The target was a bacterial DUF5659 domain-containing protein.

Target sequence: MVSAARAYEEIVDFLAAGTTPGTLVAFRPSEGTRARVSYLIDREKTDSLSSEERSELDHYLQLEHLMRLAKARARHLMTS

Starting minibinder sequence: MSKKKYDKKVEKEFLAFLEKLAALLAVGEALKSEKALKKIKKEHRKAVRKLERNGYLYIPSVVATVDLVSAILDAKEKRRKKMAAQ

All structures and outcomes described here were predicted by computer, and none was tested in the laboratory.

The first variant combined L18->E and L68->I on the binder, and all told it was predicted to bind much more strongly than the starting design. In binder helix 1, L18 had only grazed target L66, whereas E18 lay against it and hydrogen-bonded to target Q62 and H65. In helix 3, I68 kept the leucine's contacts with target Q62 and L63 but gave up Y8 and H59. Either the new polar bonds or the fit of the beta-branched isoleucine could have helped. This variant became the reference, the design on which further mutations were made and judged.

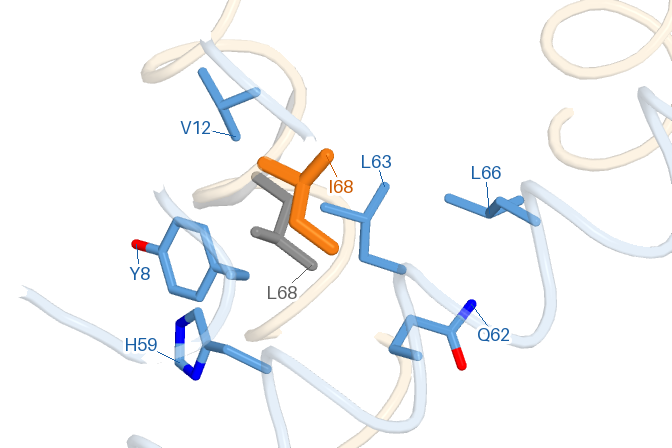
Binder L68->I among target Y8, H59, Q62 and L63, with the old side chain gray, the new one orange and target residues blue. Each close-up shows one of several predicted models, with close polar atoms joined by dashes; a bond that most other predictions lack is treated as absent in the text.

Against the reference, L25->I with R79->H likely lost on binding, by a wide predicted margin. Binder L25 had touched target L15 and A70, but isoleucine reached only L15. Similarly, binder R79 had rested against target A16 and A17, and the shorter histidine kept only A17. Lost reach may explain the result, along with the disappearance of the hydrogen bond from binder E18 to target Q62. Neither mutation was kept.

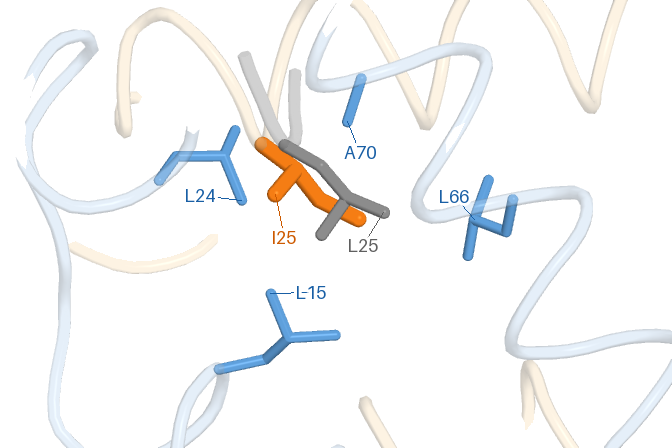
Binder L25->I beside target L15, L24, L66 and A70.

Per the model, A22->L with R79->K probably impaired recognition of the target severely, so the reference stood. Binder L22 added target L66 to the alanine's contacts with L69 and A70. However, binder L21 lost its hold on that same L66, and binder E18 lost its hydrogen bonds, suggesting that the larger side chain displaced its neighbours. Binder K79 also fell short of target A16.

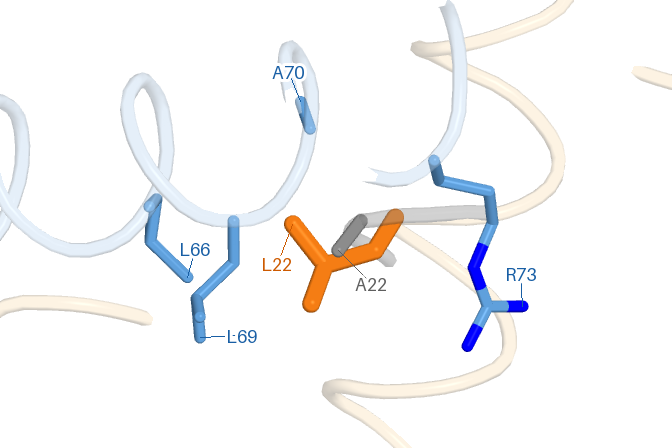
Binder A22->L facing target L66, L69, A70 and R73.

The next variant placed L31->V and D67->I on the binder; computed affinity fell sharply, and both were dropped. In the reference, loop residue L31 touched target A16 and G18, while D67 in helix 3 hydrogen-bonded to target H59. The variant could not be placed reliably on the target, so its contacts were unknown. Still, an isoleucine side chain cannot form that bond, and valine has less reach than leucine.

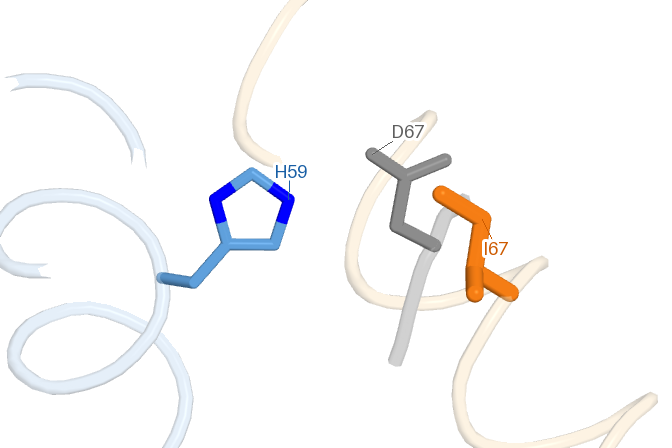
Binder D67->I near target H59, with the variant overlaid on the reference pose.

The variant carrying V27->T and Y58->E was predicted to engage the target about as strongly as the reference did. Binder position 27 only skimmed target T19, P21 and L77, whether it held valine or the similarly shaped but polar threonine. Binder position 58, in a loop, made no lasting contact with either side chain. Such peripheral positions plausibly tolerate changes of chemistry. The reference stayed as it was.

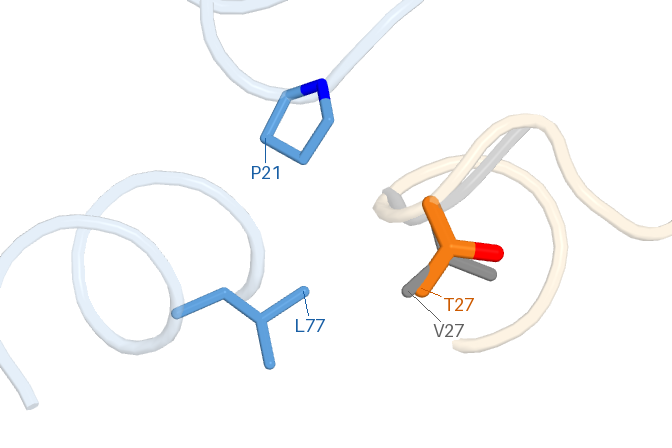
Binder V27->T next to target P21 and L77.

All told, the variant pairing E18->L with Y58->E was predicted to bind more strongly, and it became the reference. Restoring leucine removed the hydrogen bonds to target Q62 and H65, and binder E58 still had no steady partner. Elsewhere, binder L25 traded target A70 for L66 and gained a backbone hydrogen bond to target T19, while binder A64 met target D58. The bonds made by E18 were evidently dispensable, which pointed to L68->I as the likelier source of the first gain.

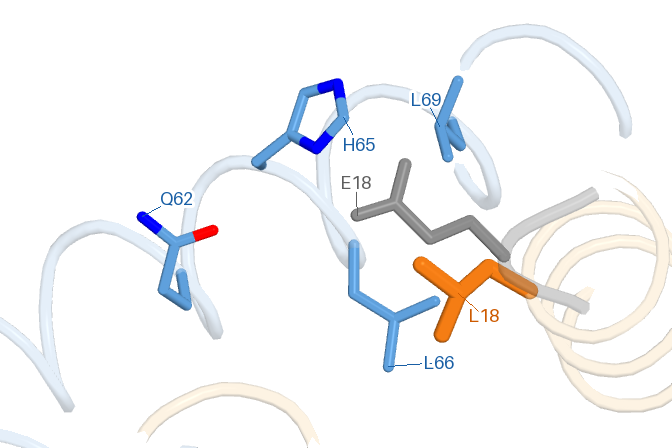
Binder E18->L alongside target Q62, H65, L66 and L69.

Against this new reference, D67->G with I72->M likely lost heavily on predicted binding and was set aside. No dependable bound arrangement emerged. Glycine removed the side chain that bonded to target H59, and it also tends to destabilize helices. Methionine put a longer, more flexible chain where binder I72, also in helix 3, had fitted against target V12 and L15. Either change could have been responsible.

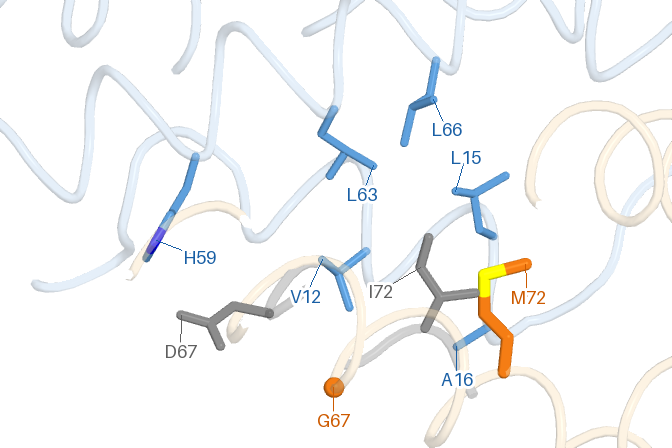
Binder I72->M and D67->G with target V12, L15 and H59.

According to the model, S61->L with D67->A probably weakened recognition greatly, and neither was retained. Binder S61, early in helix 3, had made only glancing contact with target Q62, and the variant's placement was uncertain. Alanine suits a helix but cannot bond to target H59 through its side chain. That missing bond was common to every replacement of D67, making it a plausible cause, although each came with a second mutation.

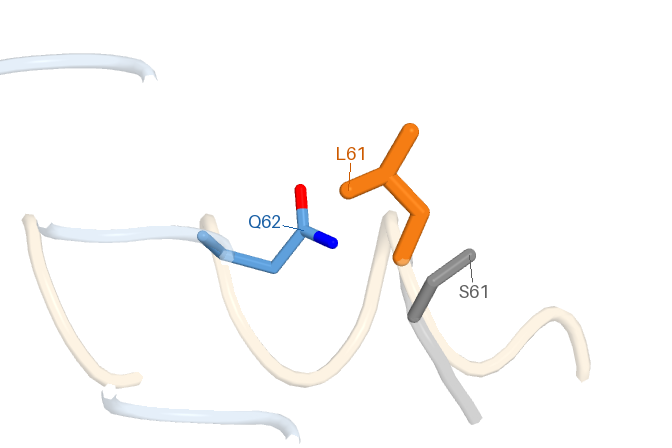
Binder S61->L near target Q62, with the variant superimposed on the reference pose.

With S61->T and A71->Y on the binder, predicted affinity increased relative to the reference. Binder T61 brushed target Q62 just as serine had. In the middle of helix 3, however, A71 had reached only target V12, whereas tyrosine also met Y8 and H59. A broad aromatic ring suits such neighbours and probably covered surface that alanine left open, though its effect was not separated from that of T61. Binder R79 lost a hydrogen bond to the backbone of target A16. Both mutations passed into the reference.

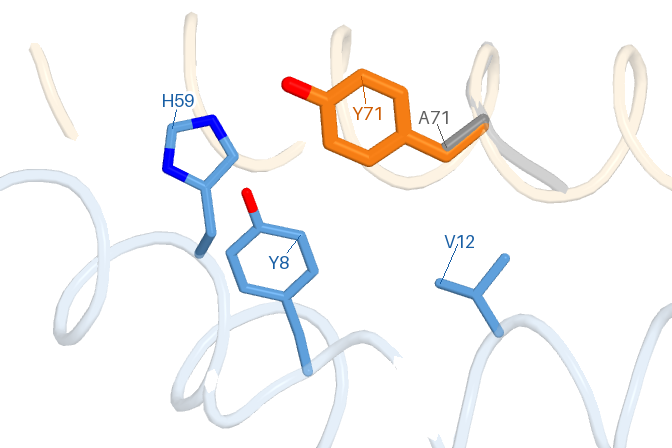
Binder A71->Y among target Y8, V12 and H59.

The G28->I and Y71->R variant was modelled as engaging the target far less strongly than the reference did, and was discarded without yielding a trustworthy complex. Arginine exchanged the ring lying against target Y8, V12 and H59 for a flexible, charged chain. Binder G28 had scarcely met target T19, but loop glycines often adopt backbone shapes that isoleucine cannot, so that mutation may also have hurt.

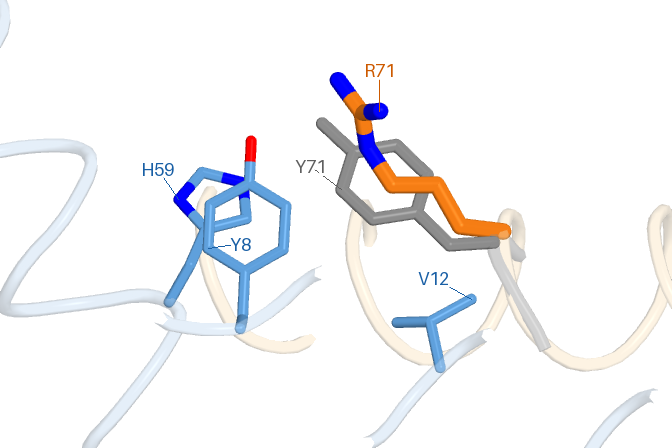
Binder Y71->R facing target Y8, V12 and H59.

Overall, the variant with A26->T and R79->E was expected to bind much more weakly, leaving the reference unchanged. Its contacts could not be assigned with confidence. Binder A26 had sat against target R73 and A74, where a branched threonine may have been too bulky. Glutamate reversed the charge at binder position 79 and shortened the side chain that had lain along target A16 and A17.

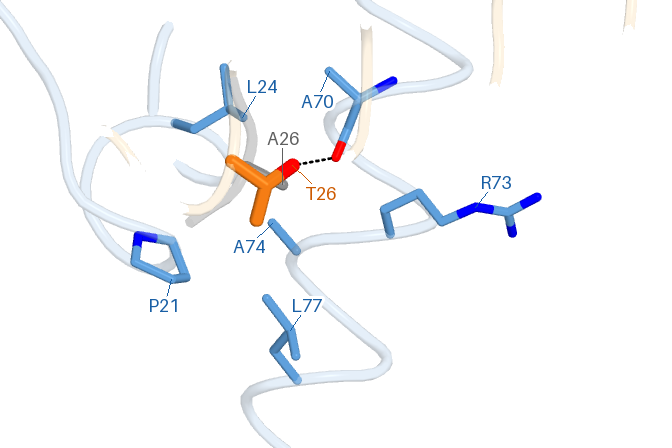
Binder A26->T amid target P21, A70, R73, A74 and L77.

Compared with the reference, L25->F with G28->A likely lost on binding, with a large computed drop, and was not kept. Binder F25 retained target L66 and added L15, but the backbone hydrogen bond to target T19 disappeared. The bulkier ring, or the loss of the nearby glycine, may have shifted the end of binder helix 1. Extra hydrophobic contact did not guarantee a better fit.

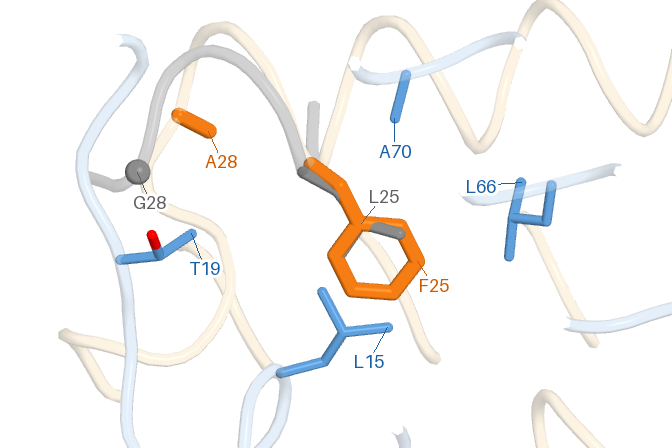
Binder L25->F and G28->A with target L15, T19, L66 and A70.

Per the model, A26->R with A75->L probably damaged recognition badly, and the pair was rejected. The binder found no well-defined position on the target. Arginine would bring both bulk and positive charge to a site next to target R73. In helix 3, binder A75 had only lightly touched target V12 and A16, but that did not necessarily mean there was room for leucine.

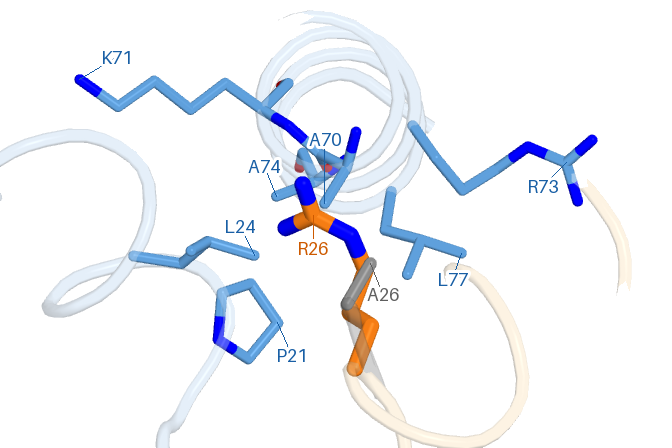
Binder A26->R near target A70, R73, A74 and L77, with the variant laid over the reference pose.

Another variant put L25->I and A26->V on the binder; modelled affinity decreased steeply, so the reference held. Binder V26 touched target P21, A70 and L77 in addition to R73 and A74. Binder I25 contacted target L15 and L66 but lacked the backbone bond to T19. The added contacts may have reflected crowding, and adjacent beta-branched residues also suit a helix less well than leucine and alanine do.

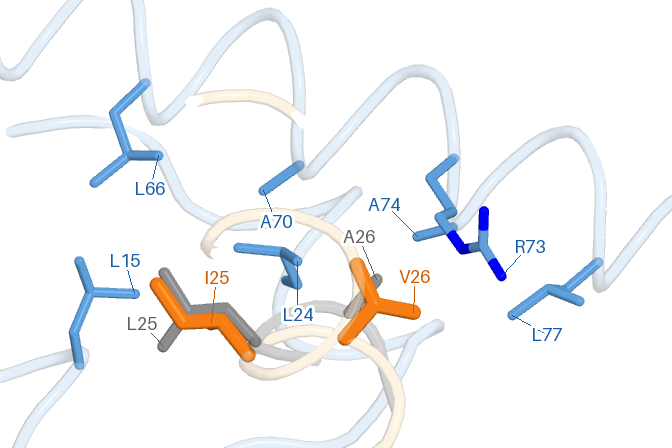
Binder A26->V and L25->I against target L15, L66, A70, R73, A74 and L77.

The P60->N and Y71->V variant was predicted to engage the target much less strongly than the reference did, and went no further. Its bound geometry was unresolved, but valine is probably too short to span target Y8, V12 and H59 as tyrosine did. Binder P60 had hardly contacted target D58, although its rigid ring may have helped define the start of helix 3.

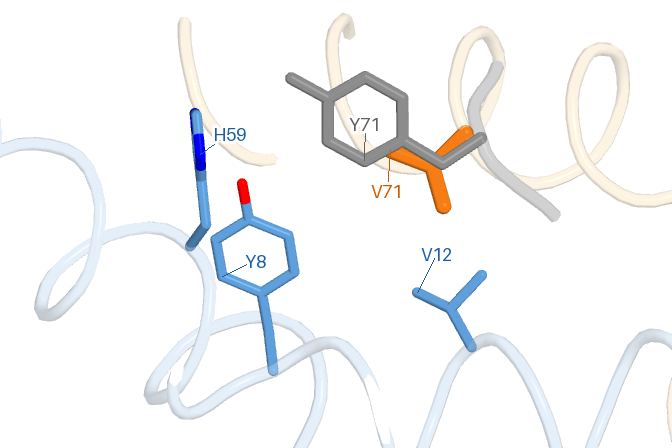
Binder Y71->V beside target Y8, V12 and H59.

All told, the A23->L and I72->L variant was computed to bind far more weakly and was not adopted. Binder L23 touched target R73, as alanine had, and found no new partner. Binder L72 kept target L15 but exchanged V12 for A16. Meanwhile binder Y71 lost target H59, and binder L25 lost its backbone bond to target T19, suggesting that the changes in shape unsettled both contacting helices.

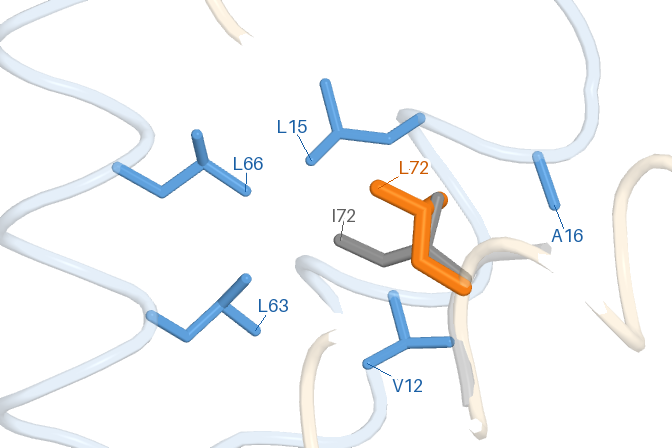
Binder I72->L next to target V12, L15 and A16.

Against the reference, G28->L with I72->Y likely lost a great deal of predicted binding, and both were dropped. With no reliable complex to inspect, the cause could only be inferred. Tyrosine may have been too large or too polar for the site at target V12 and L15, and leucine may have restricted the binder loop at position 28.

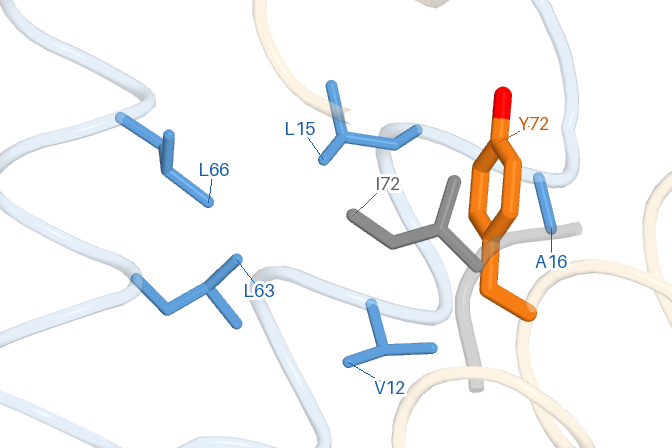
Binder I72->Y among target V12, L15, A16, L63 and L66.

In the model, E19->F with I72->F probably impaired recognition severely, and the reference was retained. Binder E19, in helix 1, had leaned on target L69, but where either new ring would sit remained unclear. Phenylalanine lacks the hydroxyl of tyrosine, so polarity alone was an unlikely explanation at binder position 72. A need for isoleucine's particular shape would fit the methionine, leucine and aromatic variants alike, though none isolated that position.

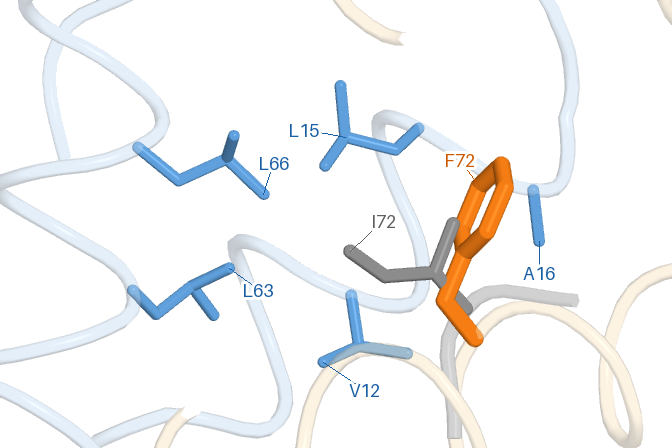
Binder I72->F facing target V12, L15, A16, L63 and L66.

The best design overall was the reference established by S61->T and A71->Y, which also carried Y58->E and L68->I. It was predicted to bind far more strongly than the starting design, with a confidently modelled interface.

Final minibinder sequence: MSKKKYDKKVEKEFLAFLEKLAALLAVGEALKSEKALKKIKKEHRKAVRKLERNGYLEIPTVVATVDIVSYILDAKEKRRKKMAAQ

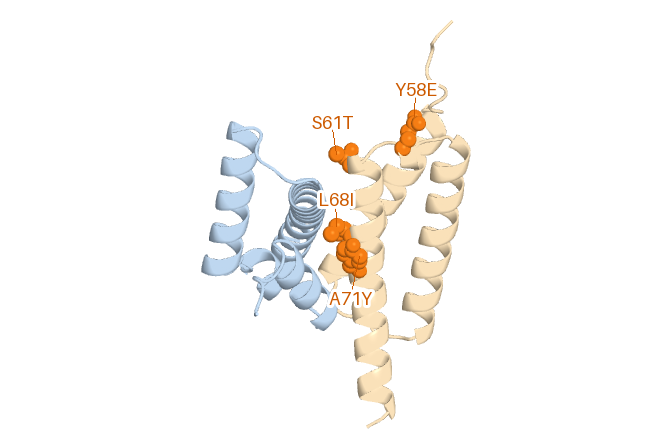
The whole final complex, with the target pale blue, the binder pale orange and side chains that differ from the start as orange spheres.

For this target, the predictions favored a closely fitted, largely hydrophobic face built from binder helices 1 and 3. On helix 3, they favored isoleucine at 68 against target Y8, H59 and L63, tyrosine at 71 across target Y8, V12 and H59, and isoleucine at 72 against target V12 and L15. Polar side chains flanked this core, with binder D67 hydrogen-bonding to target H59 and binder T65 to target Q62. Farther along, the long chain of binder K76 bonded to the backbone of target L15, and binder R79 covered target A16 and A17.

On helix 1, the predictions favored small alanines at 22, 23 and 26 against the target helix bearing L69, A70, R73 and A74. They also favored leucine at 25, with its side chain on target L66 and its backbone bonded to target T19. Binder positions 27 and 58 appeared to tolerate the polar residues tried.

The predictions disfavored variants that enlarged those alanines, replaced binder G28, reshaped L25 or I72, removed the D67 carboxylate or the Y71 ring, or shortened R79. Because mutations came in pairs, these preferences remained inferences, best supported where different replacements at one position fared alike.